How does a binder grip a site where charged and greasy surfaces lie side by side? The target here, an 8-oxo-dGTP diphosphatase from Acidobacteriota, presents helices rich in glutamate, strands bearing hydrophobic side chains, and loops of mixed character. Our binder is a nanobody. All structures and binding effects described here are inferred by computation, and none has been measured.

The target sequence: MREEPQDRVDIALAIPYRDGRFLVARRAEGLHLAGHWEFPGGKVEPGEEPAVAARRELTEETGLIAGELEPLVVVLHDYTEAPLRFHVFVARDPGGDVSMDSTREHKWLALEELKTLPMPAANAQMLRALRWRVGGR

The starting nanobody: QVQLVESGGGLVQAEGSLRLSCLVSGDISMYYTLGWYRQAPGKQREFVARIKDTGIIKYADSVRGRFTISKDNSKKTLYLQMGSLQPEDTAVYYCRLDGAPDYWGQGTQVTVSS

Predicted complex (target, then binder):
């Protein structure tokens, strides 16, 4: 017996990790969850694998270049318009320097600093997974 | 439940300018892309420009340097400033919200005469 999964929009996130710190960027005014902090990422395109999308979105949004991405967690979360499926990866020691729109506030923060930021609700599971990944257990 | 309404199309002479607007009504979530597409008579609909909710912009090669896409989040409006228009820019221009689900406007005619 085969179950059909609920139609979800697949989102790929690449969490840059360099020198003990993670890159986050602040959502602009006027957007849903304005002022909240988020990881680089976006929609998985038709026919595209989530890891490929995560790498593409990372470079498009930040200029950083990742090699192999480390799978972190898959998170299901429903926002107002549509149910989402987050494919979350870590981009360890990405190449290049951050090159983002000067109007986008961004920071490299340690995990404990991230926990104090306003972030979208789906990120709680991601932060727990990051603690495990980088805490060496 | 999202609706897209384009405006600003019309007839213009070559080398002229037009500004298209697309009013977005309804609730929009995260991870959306707003964009412009166009369809000339006898051709397939083609990409013109897009802007992600994060502000990342992409243009088709044929319009780079001549067209400028922008958005006003507070007015929920997408814009396309078209300059240096040529007869080959003649098409119906469509606004698109590439979210879940996908939404299209009704289109606005742009006609460029030589």
């Amino acid at each position: 017996m085969r179950e059909e999964p609920q139609d979800r929009v697949d989102i790929a996130l690449a969490i840059p990790y360099r020198d003990g710190r993670f890159l986050v960027a602040r959502r602009a005014e006027g957007l849903h969850l304005a002022g909240h902090w988020e990881f680089p990422g976006g929609k998985v395109e038709p026919g595209e694998e989530p890891a490929v999308a995560a790498r593409r979105e990372l470079t498009e949004e930040t200029g950083l270049i990742a090699g192999e991405l480390e799978p972190l967690v898959v998170v299901l979360h429903d926002y107002t318009e549509a149910p989402l499926r987050f494919h979350v990866f870590v981009a360890r020691d990405p190449g290049g320097d951050v090159s983002m729109d000067s109007t986008r506030e961004h920071k490299w923060l340690a995990l404990e600093e991230l926990k104090t930021l306003p972030m979208p609700a789906a990120n709680a599971q991601m932060l727990r997974a990051l603690r495990w990944r980088v805490g060496g257990r | 439940q999202v609706q897209l309404v384009e405006s600003g199309g019309g007839l213009v002479q070559a080398e002229g300018s037009l500004r298209l607007s697309c009013l977005v009504s309804g609730d929009i979530s995260m991870y959306y892309t707003l964009g412009w597409y166009r369809q000339a008579p006898g051709k397939q609909r083609e990409f013109v420009a897009r802007i992600k909710d994060t502000g990342i912009i992409k243009y088709a090669d044929s319009v780079r340097g001549r067209f400028t896409i922008s958005k006003d989040n507070s007015k929920k409006t997408l814009y396309l400033q078209m300059g240096s228009l040529q007869p080959e820019d003649t098409a119906v221009y469509y606004c698109r919200l590439d979210g879940a689900p996908d939404y299209w406007g009704q289109g606005t005619q742009v006609t460029v005469s030589s």

Numbering runs sequentially along each chain, without an antibody scheme. Each candidate carries one or more swaps in the binder and is compared with the template, the best design so far.

We begin with Thr54→Arg in CDR2, where threonine rests against the target's Arg104. For this variant, predicted affinity rises. Arginine forms salt bridges with the target's Glu38 and Glu61 and hydrogen bonds to the backbone of Phe39 and Gly41. These gains apparently outweigh the nearby positive charges of the target's Arg27 and Arg104, and the loss of the binder's Lys52 bridge to Glu61. This becomes the template.

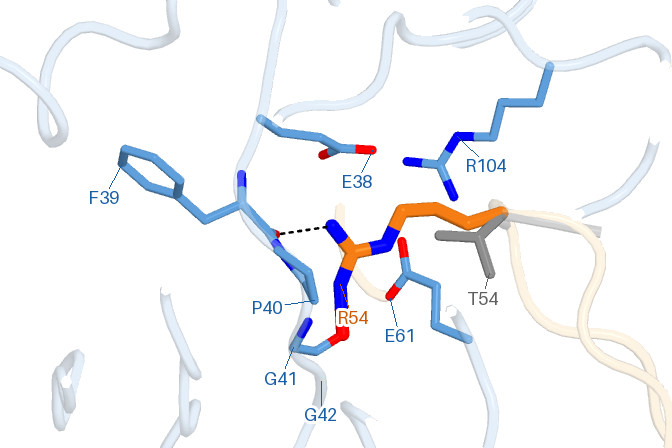
Thr54→Arg, with the old side chain gray, the new one orange, and target residues including Glu38, Glu61 and Arg104 blue. Each close-up shows one of several predicted models, with close polar atoms joined by dashes; some don't hold up in repeat predictions, and the text doesn't count them.

Now consider Tyr31→Trp/Asp53→Ala. In CDR1, Tyr31 lies against the target's Ile11, Leu13, Gly42, Leu84 and Phe86, while Asp53 in CDR2 pairs with the target's Arg27. The model says the swaps greatly weaken the interface. No reliable binding arrangement emerges. A bulkier ring and a missing salt bridge could each contribute.

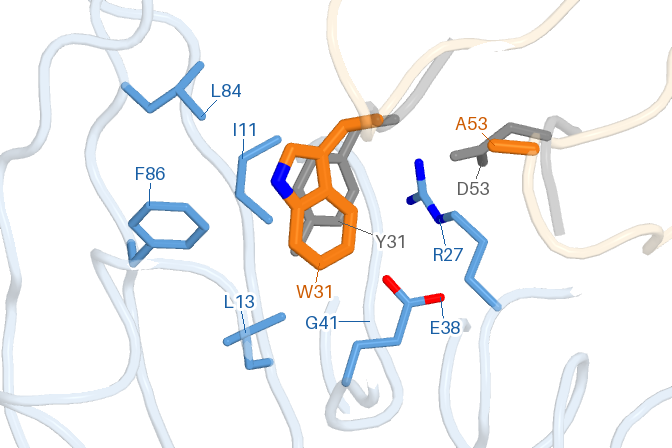
Tyr31→Trp/Asp53→Ala near target residues Ile11, Arg27 and Phe86.

Tyr31→Trp/Tyr32→Phe/Ala100→Phe changes the same tyrosine, its neighbor on the target's Leu31, and a CDR3 alanine that grazes the target's Val9 and Ala82. The combination is predicted to compromise affinity. Phe32 keeps its contact and Phe100 reaches the target's Val9, Lys43, Ala82 and Leu84, but Trp31 gives up Leu13 and Leu84. The binder's Ser29 and Met30 also lose contacts, so the larger rings may be displacing CDR1.

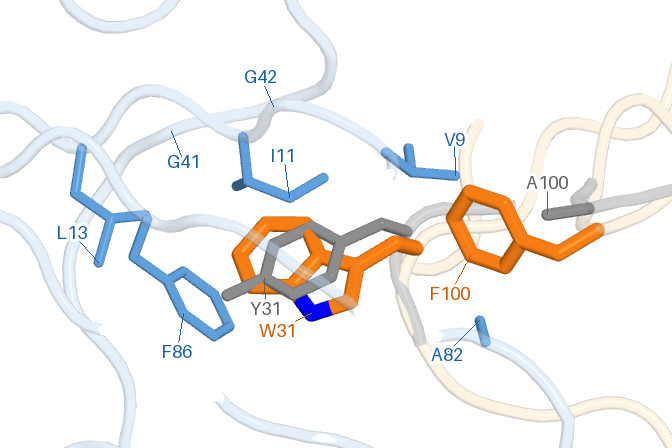
Tyr31→Trp and Ala100→Phe with target residues Val9, Ile11, Ala82 and Phe86.

In Arg54→Phe/Gly99→Asp, the arginine is the one bridging the target's Glu38 and Glu61, and the CDR3 glycine only brushes the target's Lys43. The model suggests that affinity ends up far lower than before, and it cannot place the binder with confidence. Phenylalanine offers neither charge nor side-chain hydrogen bonds, a likely explanation, although Asp99 may share the blame.

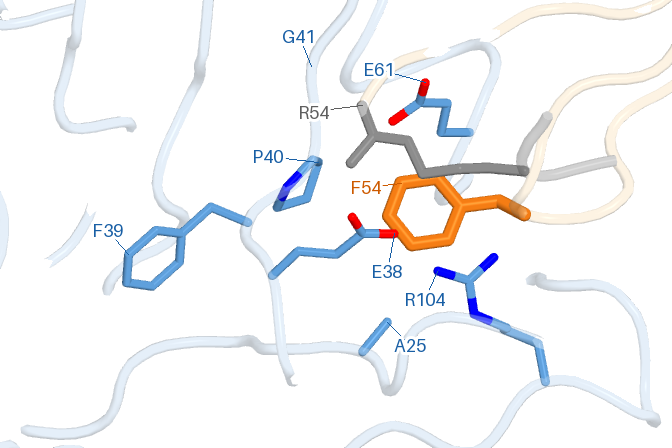
Arg54→Phe beside target residues Glu38, Glu61 and Arg104.

Tyr103→Phe removes a hydroxyl from a CDR3 residue in marginal contact with the target's Glu81. Here is what it does in the prediction: it keeps affinity about the same. Phe103 has no lasting contact with the target, suggesting a peripheral position. The template stands.

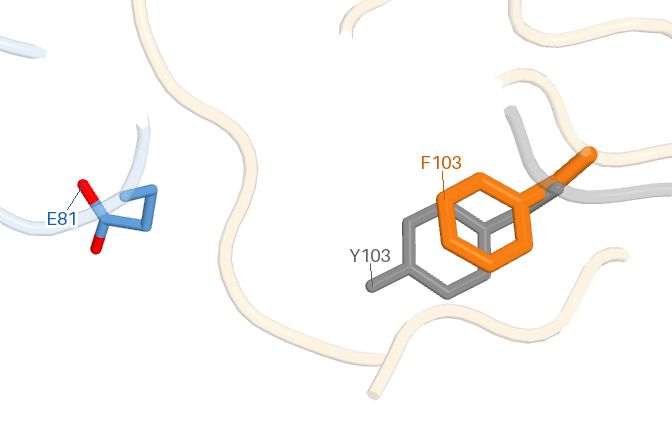
Tyr103→Phe and the target's Glu81.

Take Ser29→Leu/Ile56→Thr next. Ser29 in CDR1 touches the target's Thr80, and Ile56 in CDR2 lies against the target's Glu60 and Glu61. For this pair, computed affinity rises. Leucine keeps Thr80 and adds the target's His32, while threonine retains Glu61, though the binder's Tyr32 loosens from Leu31. Extra nonpolar contact could help, as could a more polar neighbor for the glutamates. Both swaps enter the template.

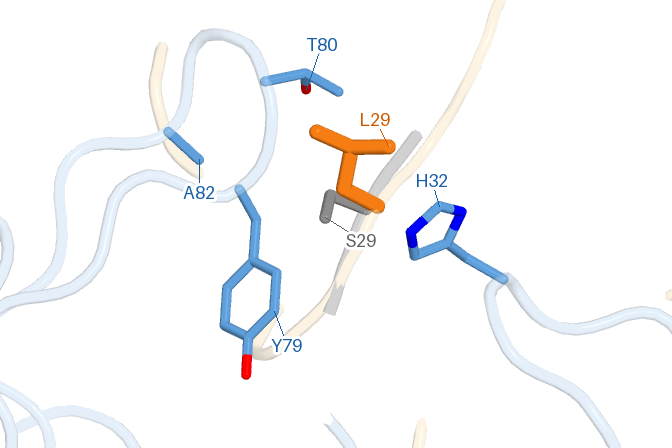
Ser29→Leu with target residues His32, Tyr79 and Thr80.

Tyr31→Ala/Arg50→His/Arg54→Ser replaces the ring on the target's Ile11, Leu84 and Phe86, a CDR2 arginine paired with the target's Glu60, and the arginine between Glu38 and Glu61. According to the model, the interface weakens severely, leaving no trustworthy complex. Hydrophobic contact and charge pairing are presumably lost together, so we cannot apportion the damage.

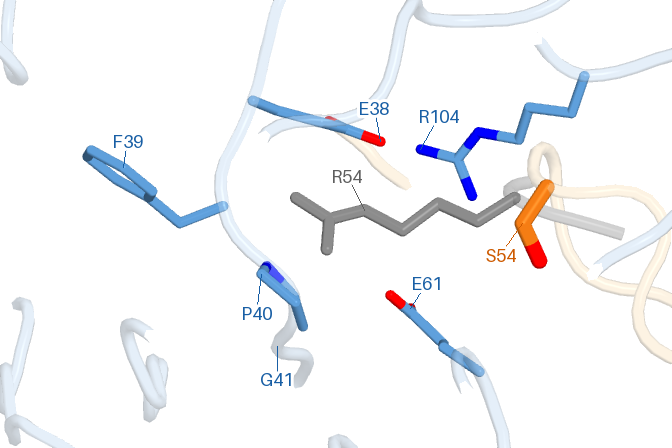
Arg54→Ser among target residues Glu38, Phe39, Gly41 and Glu61.

Met30→Leu/Arg54→Asn/Gly99→Ser alters that same Arg54, the glycine near the target's Lys43, and a CDR1 methionine touching the target's Arg27, His32 and Tyr79. These swaps are expected to compromise affinity heavily. Leu30 loses Arg27, and Ser99 hardly engages Lys43. Asn54 hydrogen bonds to the target's Glu61 and touches Arg104, but its salt bridges and backbone bonds are gone. The binder's Lys52 regains Glu61, apparently too little compensation.

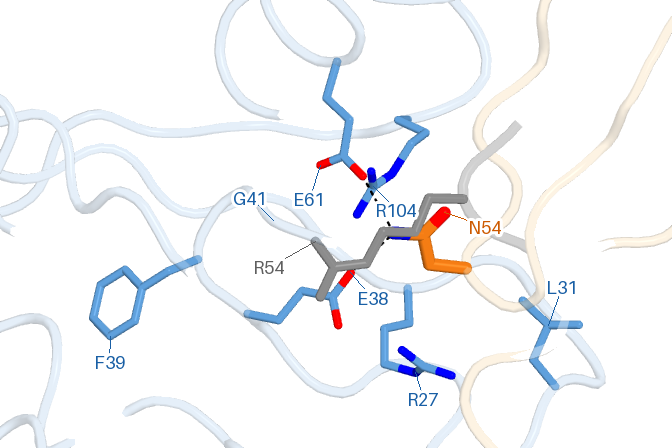
Arg54→Asn with target residues Glu38, Glu61 and Arg104.

Gly99→Tyr puts a large ring where glycine just skims the target's Lys43. The model suggests this leaves affinity roughly where it was. Tyr99 hydrogen bonds to Lys43 through its backbone, while the binder's Asp98 loses such a bond and Met30 leaves the target's His32. This looks like an even exchange, and the template is unchanged.

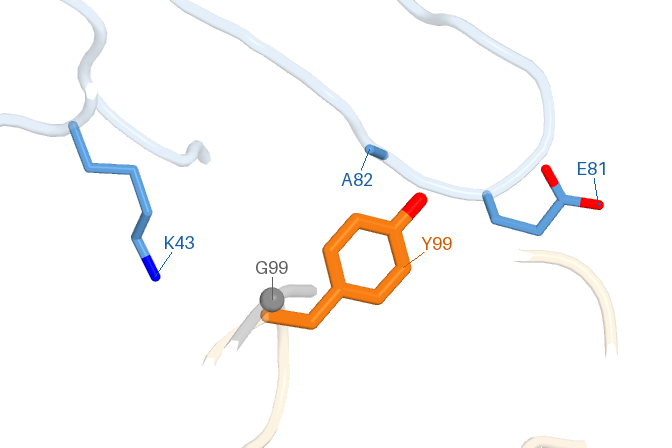
Gly99→Tyr near target residues Lys43, Glu81 and Ala82.

With Tyr31→His/Arg50→Asn/Asp53→Glu, we revisit the ring on the target's hydrophobic strands and the partners of its Glu60 and Arg27. The predicted effect is much lower affinity, with no dependable placement of the binder. Histidine is more polar, asparagine is uncharged, and glutamate reaches farther than aspartate. Any of these could matter.

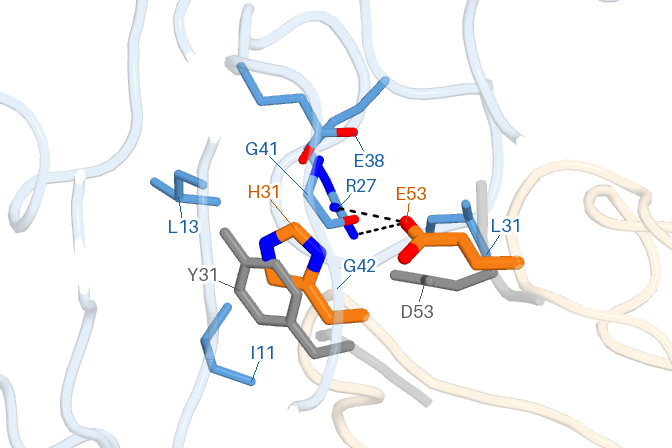
Tyr31→His and Asp53→Glu with target residues Ile11, Leu13 and Arg27.

Turn to Leu29→Ile/Tyr32→Arg/Lys52→Pro. Leu29 meets the target's His32 and Thr80, and Tyr32 grazes its Leu31. Lys52 in CDR2 bridges the target's Glu57 and Glu60, close to Arg56. For this variant, modelled affinity falls steeply, and the binding geometry is uncertain. Proline removes a charge and may distort the loop, though the CDR1 swaps cannot be cleared.

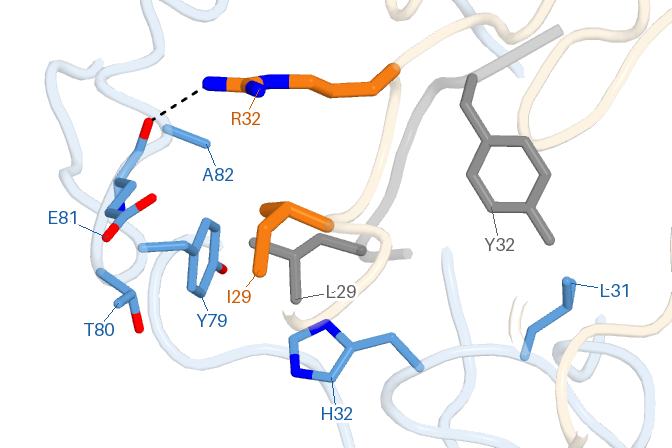
Leu29→Ile and Tyr32→Arg beside target residues Leu31, His32 and Thr80.

Tyr31→Arg changes only the residue lying on the target's Ile11, Leu84 and Phe86. The model says it weakens the interface drastically and finds no convincing fit. Here we can assign the effect to one position. A flexible, charged chain is probably a poor substitute for a flat ring on this nonpolar surface.

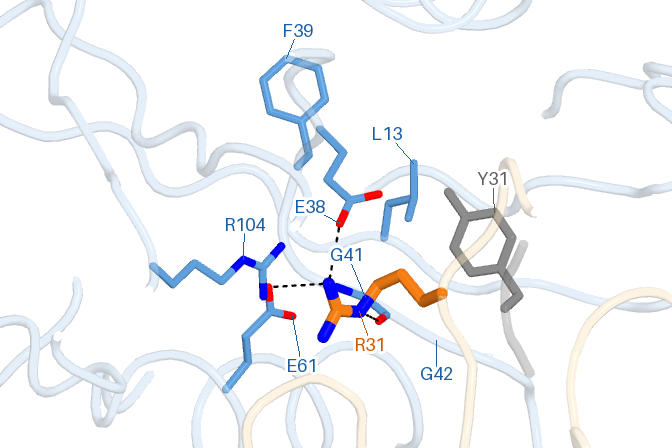
Tyr31→Arg with target residues Leu13, Glu38 and Gly42.

Lys52→Phe/Thr56→Arg/Asp98→Asn involves the lysine paired with the target's Glu57 and Glu60, the threonine on its Glu61, and a CDR3 aspartate whose backbone bonds to its Lys43. The triple swap is computed to cut affinity sharply, and no credible complex results. A new positive charge at 56 seemingly cannot offset the other changes, and may itself be unwelcome.

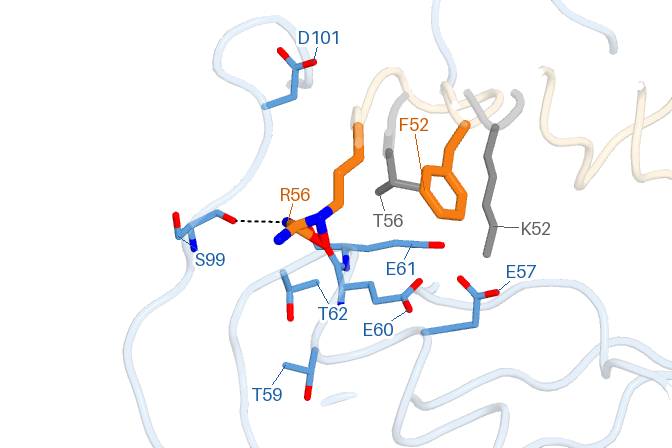
Lys52→Phe and Thr56→Arg near target residues Glu57, Glu60 and Glu61.

In Tyr32→Trp/Ala100→Ile/Pro101→Gly, the old residues do little. Tyr32 and Ala100 lightly touch the target's Leu31 and Val9, respectively, and Pro101 in CDR3 has no persistent partner. The model suggests affinity is higher than before. Trp32 settles on Leu31 and Ile100 on the target's Ala82, while Gly101 stays free. Elsewhere in the binder, Gly99 takes over the Lys43 backbone bond from Asp98, Arg54 packs against Gly41, and Met30 leaves Tyr79. Fuller hydrophobic contact is a plausible cause, but no swap is isolated. All three join the template.

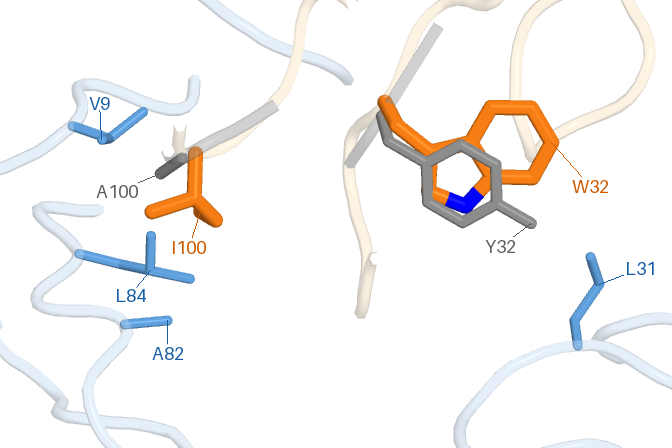
Tyr32→Trp and Ala100→Ile with target residues Val9, Leu31 and Ala82.

Tyr31→Asp/Ile100→Val shrinks the residue on the target's Ile11, Leu84 and Phe86 and the one on its Ala82. Here is what the pair is predicted to do: it lowers affinity. Asp31 holds only Ile11, and Val100 shifts to the target's Val9. Poorer coverage of the hydrophobic strands is the likely cost, and the template stays.

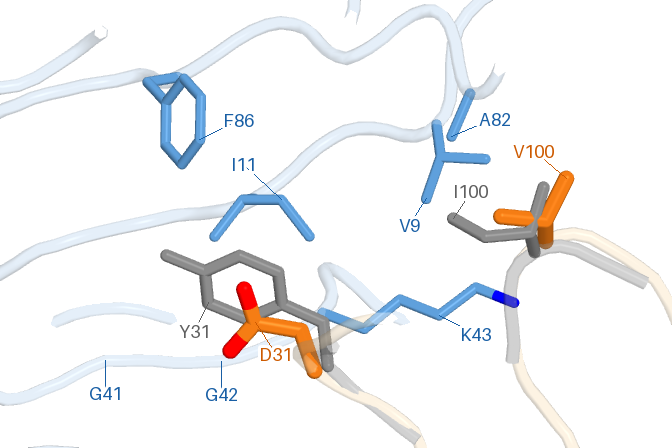
Tyr31→Asp/Ile100→Val with target residues Val9, Ile11, Ala82 and Phe86.

The best design overall thus carries Ser29→Leu/Tyr32→Trp/Thr54→Arg/Ile56→Thr/Ala100→Ile/Pro101→Gly. It is predicted to bind far better than the starting nanobody, with a confidently modelled interface.

Its sequence: QVQLVESGGGLVQAEGSLRLSCLVSGDILMYWTLGWYRQAPGKQREFVARIKDRGTIKYADSVRGRFTISKDNSKKTLYLQMGSLQPEDTAVYYCRLDGIGDYWGQGTQVTVSS

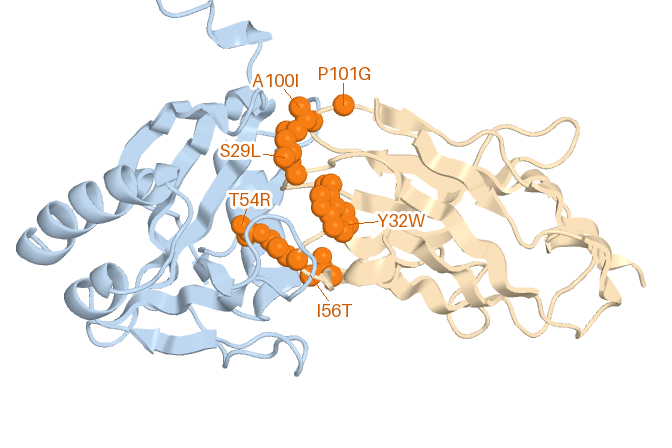
The final complex, with the target pale blue, the binder pale orange, and side chains that differ from the start as orange spheres.

What, then, does this target want? The predictions favor arginine at binder position 54, reaching the target's Glu38, Glu61 and nearby backbone, and tyrosine at 31, covering its Ile11, Leu84 and Phe86. These two have the clearest support, since each was changed alone. The predictions also favor keeping the binder's Arg50 and Lys52 opposite the acidic helix and Asp53 opposite Arg27, although these were only changed in combination.

Around that core, the favored design places hydrophobic side chains at 29, 30, 32 and 100 against the target's His32, Leu31 and Ala82, with a small polar threonine at 56. Position 99 tolerates tyrosine, and 103 tolerates phenylalanine. What the predictions discourage is replacing Tyr31, especially with a charged residue, or stripping the salt bridges from CDR2.